Client: The target is a response regulator receiver protein from Nitrobacteraceae.

Target sequence: MPFSPPRIRILVVEDETFIRMDVVEMLIEAGFDVVEAVSADEGIRTLERDPDIRLMFTDIDMPGAMNGLKLAAAVRERWPPIRIIATSGQFKLQDGDLPPDARFFVKPCQPAQIIDAIRELTGGT

Starting minibinder sequence: MSEAERRAIIKDRLAQELYDKYSELFIDLEAEFAEKGTSPEEQERILMAHFRIYRATMKKIWAI

Computed backbone of the complex, before any changes:
């Protein structure tokens, strides 16, 4: 039996390379297992092939036909156990914009806030 | 304003400026990669080299 505890696997969906790399590094340093996607479509494909993902971290400012809000709704519907954290720099959410059990942060957010939210959402156990 | 408060403001400003600078640099680099047809392997090498510098510099800012 391996001695290392299993890491929580997080999908990061972000189209801007620098922003994605910065978030991924933050999560790796915090001890999470991270899978990346550069678009909502790639994120969906990743979820379809990786049943071990426990949480999706997505920037809802992503442009395109499927933005981060639509991605969050699709993931809630197709993978109910997966927890969702969404961030935005310019967006003020109204009630109902995200699934009711998703967490939302307005940028800039501190790494500690994000890490605490991930631990709360994944049960802390 | 106390010295500790002034130092925290300076750290925060420097960190934000560094973050914004590298975000813009990556956008410019990727535009150049597209224009020149830079290979994915070379793109990754260049971006990772810059990212490592960014992280090292950010650590120095936090140590102020």
């Amino acid at each position: 039996m391996p001695f290392s505890p299993p890491r929580i696997r997080i999908l990061v969906v972000e189209d801007e390379t620098f922003i994605r790399m910065d978030v991924v590094e933050m999560l790796i340093e915090a001890g999470f297992d991270v899978v990346e996607a550069v678009s909502a479509d790639e994120g969906i494909r990743t979820l379809e092939r990786d049943p071990d993902i426990r949480l999706m971290f997505t920037d809802i400012d992503m442009p395109g036909a499927m933005n981060g809000l639509k991605l969050a709704a699709a993931v809630r519907e197709r993978w109910p156990p997966i927890r969702i954290i969404a961030t935005s720099g310019q967006f003020k959410l109204q009630d109902g914009d995200l699934p009711p059990d998703a967490r939302f942060f307005v940028k800039p957010c501190q790494p500690a806030q994000i890490i605490d939210a991930i631990r709360e959402l994944t049960g802390g156990t | 304003m106390s010295e500790a408060e002034r130092r925290a403001i300076i750290k925060d400003r420097l960190a934000q400026e560094l973050y914004d600078k590298y975000s813009e640099l990556f956008i410019d680099l990727e535009a150049e990669f597209a224009e020149k047809g830079t290979s994915p392997e070379e793109q990754e090498r260049i971006l990772m080299a810059h990212f490592r510098i960014y992280r090292a510099t950010m650590k120095k800012i936090w140590a102020i």

Consultant: Every structure and change in binding described here is predicted, not measured.

Client: Tell me plainly whether E30N in the binder helps or harms predicted binding.

Consultant: Neither, really. Glu30, on the binder's first helix, hydrogen-bonds to target Thr17, which the shorter asparagine only grazes. New packing of binder Gln16 and Tyr19 against the target loop around Pro108 may offset that loss. The starting sequence remains the working design.

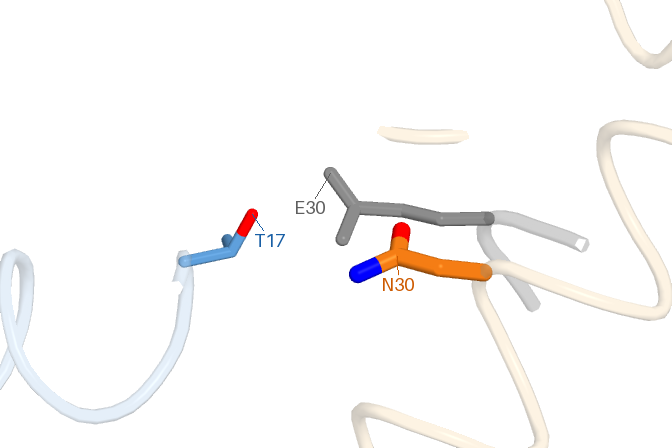
E30N beside target Thr17, with the old side chain gray, the new one orange and the target's residues blue. Here and below, any dashes link polar atoms that lie close in one sampled model; only those that persist from model to model count as bonds in the text.

Client: Does R55I reduce the binder's modelled hold on the target?

Consultant: Yes, greatly. Arg55, on the binder's second helix, forms salt bridges with target Asp22 and Glu29 and lies against Glu25. With isoleucine, the binder cannot be placed reliably. Presumably a short hydrophobic side chain is a poor partner for this acidic patch. Arg55 stays.

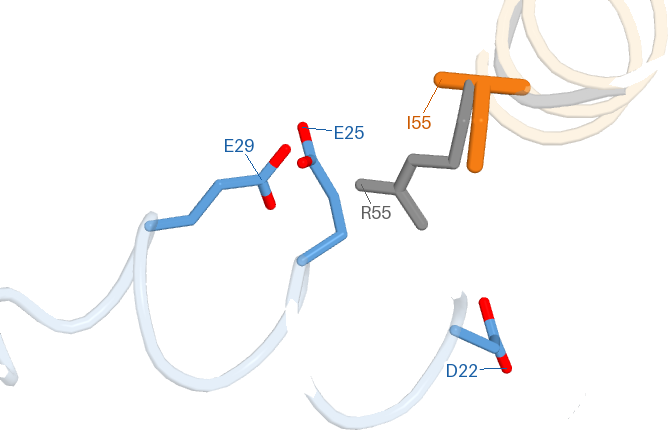
R55I laid onto the earlier design's pose, with target Asp22, Glu25 and Glu29.

Client: What is the expected outcome of Y19T relative to the working design?

Consultant: Binding is likely impaired. Tyr19, on the binder's first helix, rests against target Phe18, whereas threonine only brushes Phe18 and Ile19. Binder Ser23 also loses its contact with Phe18, and gains elsewhere apparently fail to make up for the missing ring. Tyr19 is kept.

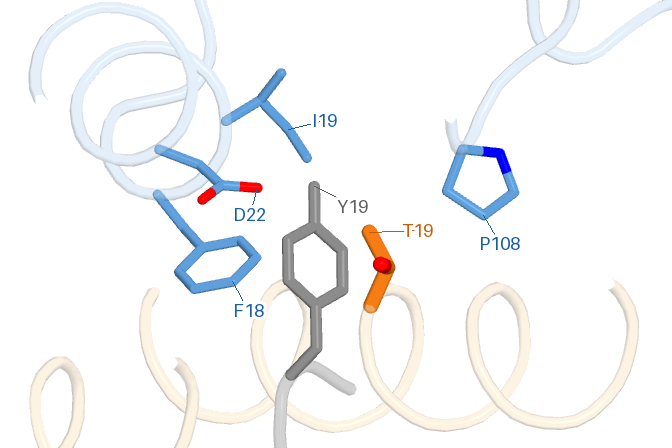
Y19T with target Phe18, Ile19, Asp22 and Pro108.

Client: Does L47R make this a weaker binder in the predictions?

Consultant: No, predicted binding is about unchanged. Leucine and arginine at this second-helix position both just skim target Thr17 and Met21, suggesting a peripheral site. Contacts shift elsewhere, including loss of binder Glu30's hydrogen bond, with little net effect. The working design keeps Leu47.

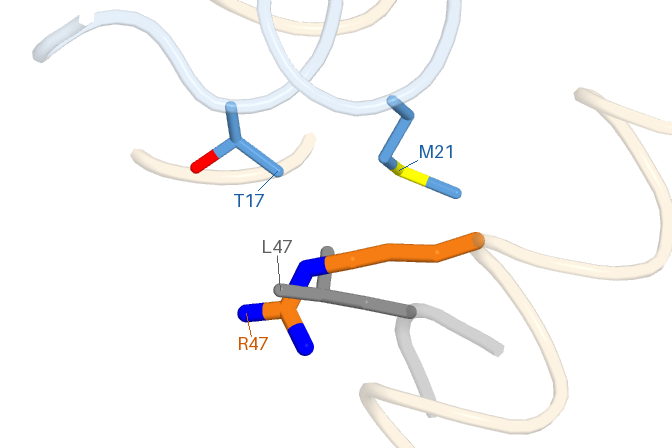
L47R near target Thr17 and Met21.

Client: Is I27K predicted to help or harm binding?

Consultant: It is predicted to help. Ile27, on the binder's first helix, has no lasting contact with the target, but lysine reaches Glu16 in a target loop and forms a salt bridge. That charge pairing plausibly explains the gain, although binder Tyr19 also picks up target Pro108. This mutant becomes the working design.

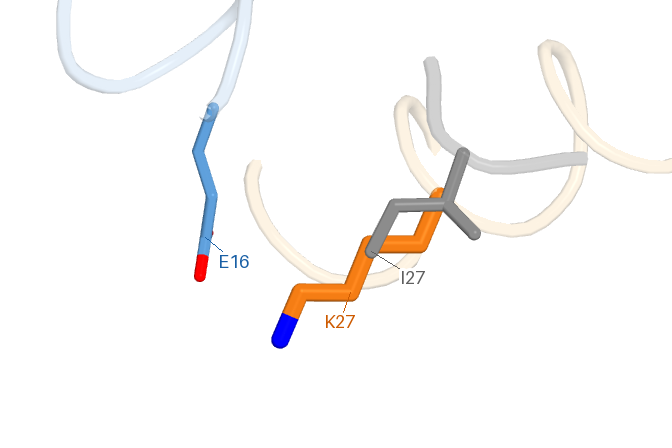
I27K with target Glu16.

Client: Does K27H loosen the expected hold on the target?

Consultant: No, the modelled hold is much the same. Histidine trades the salt bridge to target Glu16 for a hydrogen bond to the same residue. A polar partner for that glutamate therefore seems sufficient, even without a full positive charge. The binder keeps Lys27.

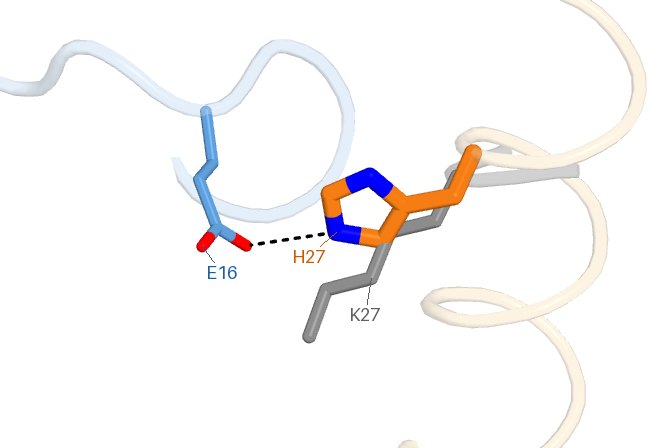
K27H with target Glu16.

Client: Give me the expected outcome of Y54V against the working design.

Consultant: Likely weaker binding. Tyr54, on the binder's second helix, contacts target Phe18 and Asp22 and hydrogen-bonds to the aspartate. Valine still touches Phe18 but has neither the reach nor the hydroxyl to engage Asp22. New hydrogen bonds elsewhere apparently do not compensate, and Tyr54 stays.

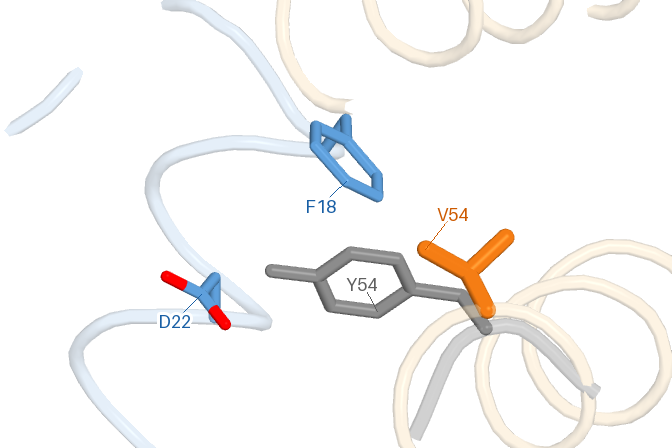
Y54V with target Phe18 and Asp22.

Client: Is the K59R mutant predicted to be a weaker binder?

Consultant: No, computed binding is essentially unchanged. Lys59, on the binder's second helix, makes a salt bridge with target Glu29, and arginine does likewise. Either long, positively charged side chain appears to serve, so Lys59 remains.

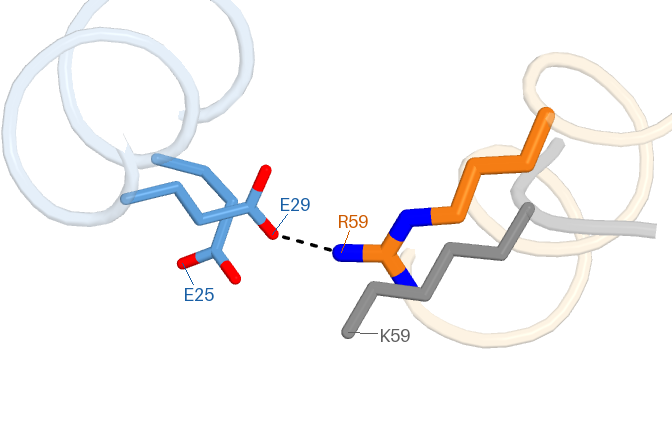
K59R with target Glu25 and Glu29.

Client: Plainly, does F26I help or harm in the predictions?

Consultant: It harms predicted binding severely. Phe26, on the binder's first helix, lies against target Phe18 and Met21, while isoleucine reaches only Phe18. Binder Tyr19 and Ser23 also come away from Phe18, and binder Lys27 loses its salt bridge. The broad ring may help seat this whole stretch of helix, and it is retained.

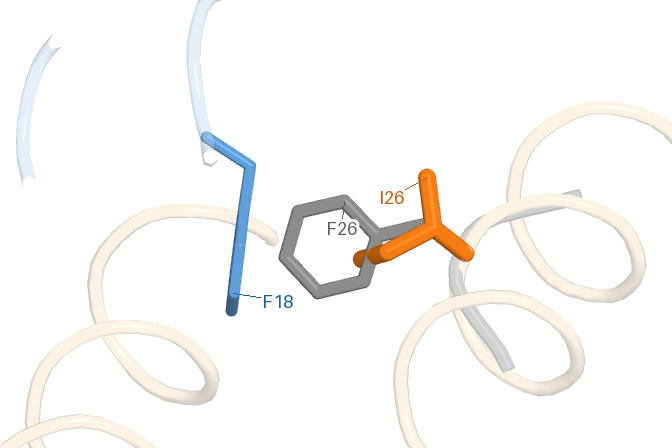
F26I with target Phe18, the old binder laid onto the new pose.

Client: Does F51R reduce how well the binder is expected to hold on?

Consultant: Yes, the predicted hold is far weaker. Phe51, on the binder's second helix, spans target Phe18, Met21, Asp22 and Glu25. Arginine forms salt bridges with both acids but gives up Phe18, while binder Tyr54 and Arg55 lose their bonds to Asp22. It seems to sacrifice hydrophobic packing and compete with its own neighbors. Phe51 stays.

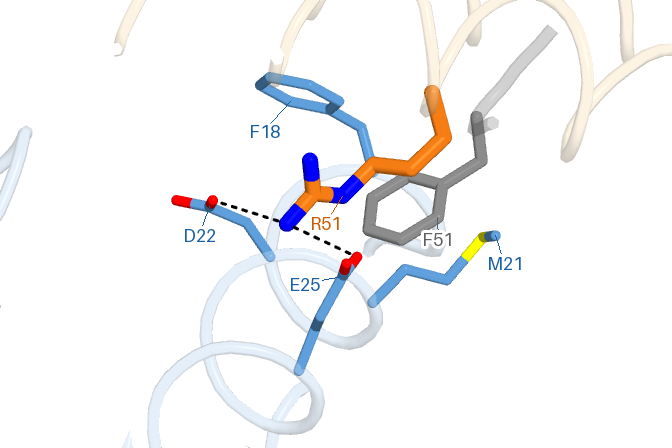
F51R among target Phe18, Met21, Asp22 and Glu25.

Client: How is Q16K expected to compare with the working design?

Consultant: Binding is likely improved. Glutamine and lysine at this first-helix position both rest on target Pro108, and binder Trp62 gains a contact with target Pro111. Added positive charge may suit this acidic target, but the local contacts do not explain the gain. Lys16 joins Lys27 in the working design.

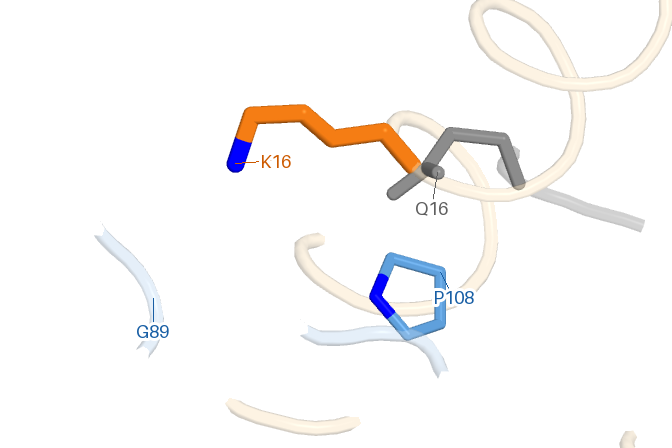
Q16K with target Gly89 and Pro108.

Client: Does K11R weaken predicted binding?

Consultant: No, the prediction is a stronger binder. Lys11, on the binder's first helix, has no persistent target contact, and arginine only grazes target Gln110. Binder Trp62, however, now settles against target Pro108 and Cys109, so the benefit may be indirect. It comes despite binder Arg55 losing its salt bridge to target Asp22. Arg11 is carried forward.

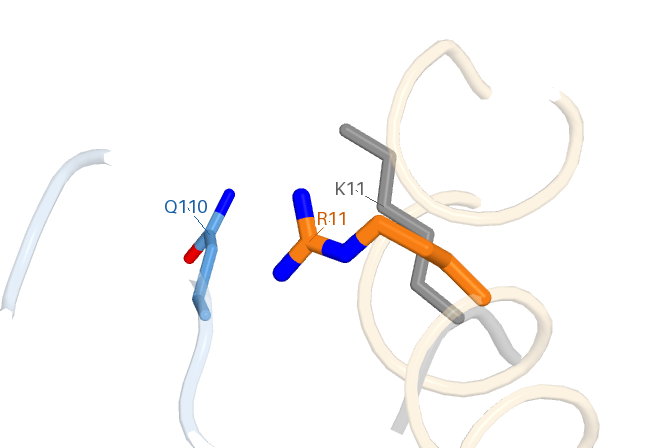
K11R near target Gln110.

Client: Tell me whether Y19F helps or harms modelled binding.

Consultant: Neither, to speak of. Phenylalanine preserves the tyrosine's contacts with target Phe18, Lys107 and Pro108 and adds target Ile19. Alongside the poorer threonine mutant, this suggests that the ring matters here and the hydroxyl is dispensable. The working design keeps Tyr19.

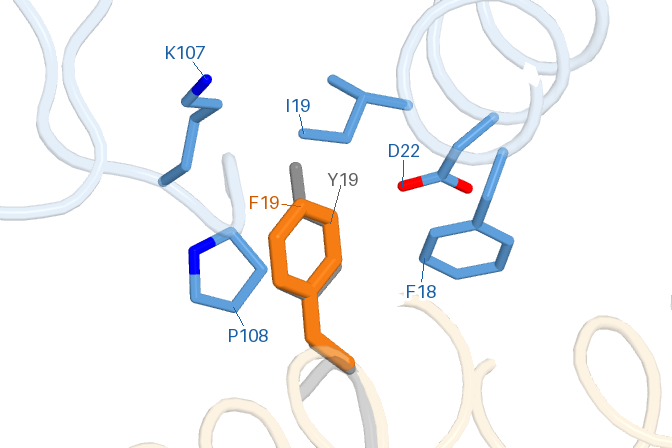
Y19F with target Phe18, Ile19, Asp22, Lys107 and Pro108.

Client: Does Y54K lessen the binder's computed hold?

Consultant: Yes, drastically. Tyrosine supplies packing against target Phe18 and a hydrogen bond to target Asp22, whereas the lysine mutant has no trustworthy placement from which to read contacts. Since valine also falls short, I infer that neither positive charge nor a small hydrophobic group can stand in for binder Tyr54, which stays.

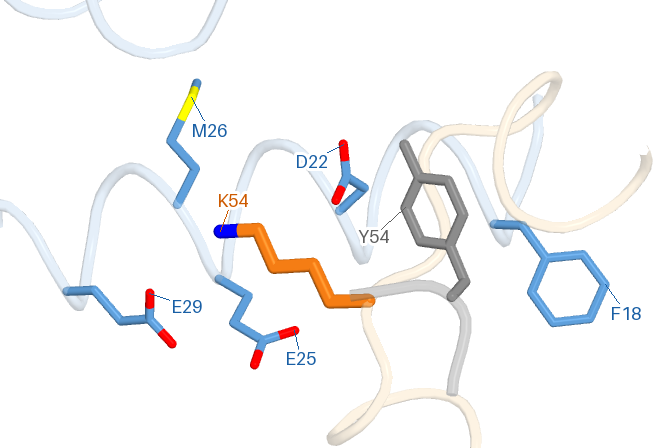
Y54K with target Phe18, Asp22, Glu25, Met26 and Glu29.

Client: What outcome is expected for A15M relative to the working design?

Consultant: Binding is likely much impaired. Ala15, on the binder's first helix, lightly touches target Pro108, while methionine brushes target Gln110 instead. Binder Trp62 loses its packing against target Pro108 and Cys109, so the larger side chain may crowd the spot where the tryptophan meets that loop. Ala15 is kept.

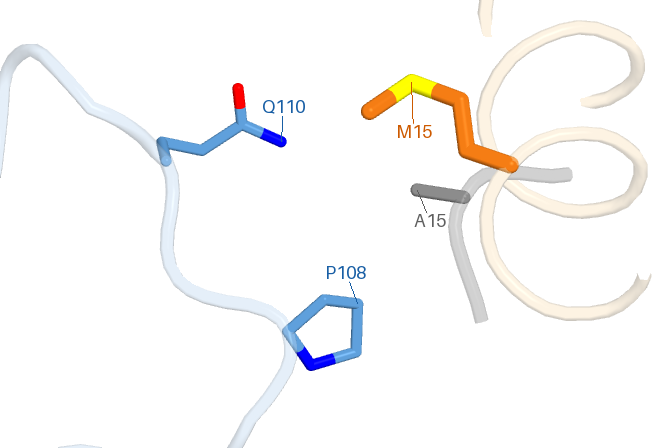
A15M with target Pro108 and Gln110.

Client: Would F51L be expected to make a weaker binder?

Consultant: No, predicted binding is about level. Leucine drops target Glu25 but still covers Phe18, Met21 and Asp22. Binder Lys27's salt bridge and Tyr54's hydrogen bond disappear as other contacts form. The contrast with arginine suggests that this position needs hydrophobic bulk, though not necessarily a ring. The binder retains Phe51.

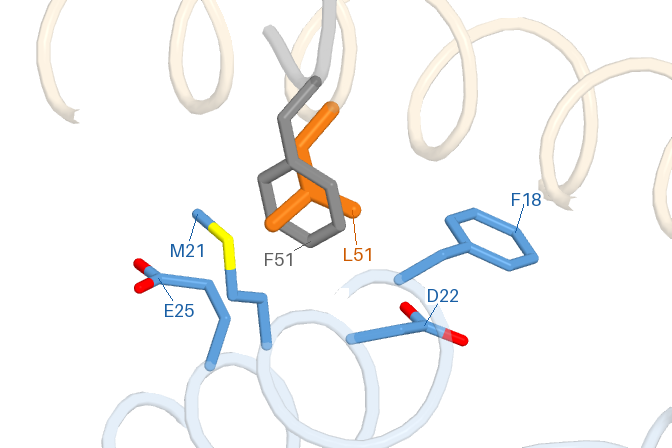
F51L among target Phe18, Met21, Asp22 and Glu25.

Client: Does Y22T help or harm, as predicted?

Consultant: Neither, really. Tyr22, on the binder's first helix, leans on target Phe18, and threonine maintains that contact, while binder Ser23 gains a hydrogen bond to target Glu16. This ring appears less important than those at binder positions 19 and 26. The substitution is not adopted.

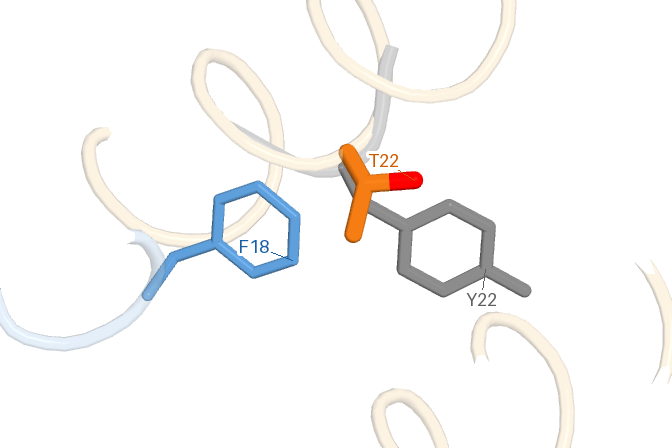
Y22T with target Phe18.

Client: Which design comes out best overall?

Consultant: The one carrying K11R, Q16K and I27K. It is predicted to bind far better than the start, and its interface is modelled with confidence.

Its sequence: MSEAERRAIIRDRLAKELYDKYSELFKDLEAEFAEKGTSPEEQERILMAHFRIYRATMKKIWAI

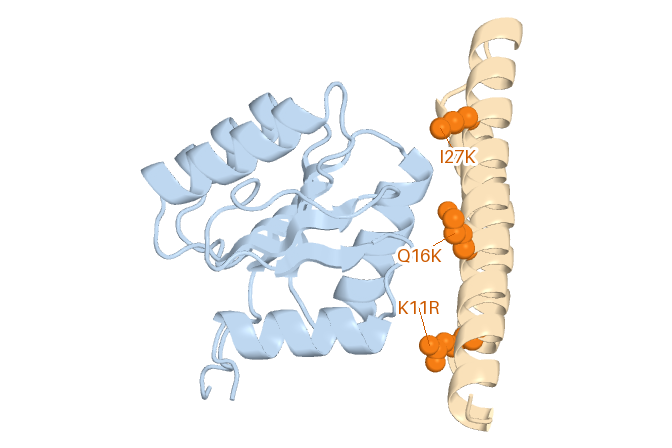
The whole final complex, with the target pale blue, the binder pale orange and the side chains changed by K11R, Q16K and I27K as orange spheres.

Client: What does this target want from a binder?

Consultant: The predictions favor hydrophobic packing around target Phe18 and Met21, bordered by partners for the target's acidic residues. In the binder, that means an aromatic ring at 19, phenylalanine at 26, phenylalanine or leucine at 51, and tyrosine at 54, which touches target Phe18 while hydrogen-bonding to Asp22.

Around that core, they favor lysine or histidine at binder position 27 facing target Glu16, and arginine at 55 with lysine or arginine at 59 facing target Glu29. Near the target loop around Pro108, they favor Arg11, Lys16 and a small Ala15 in the binder, a combination that accompanies broader packing by its Trp62. Binder positions 22, 30 and 47 tolerate the substitutions tried.

The changes to avoid, on these predictions, are swapping the binder's rings at 19, 26 or 54 for smaller branched side chains, making 55 hydrophobic, and adding bulk at 15. Positive charge at 51 or 54 is disfavored too: even beside acidic target residues, it appears to be a poor trade for packing against target Phe18.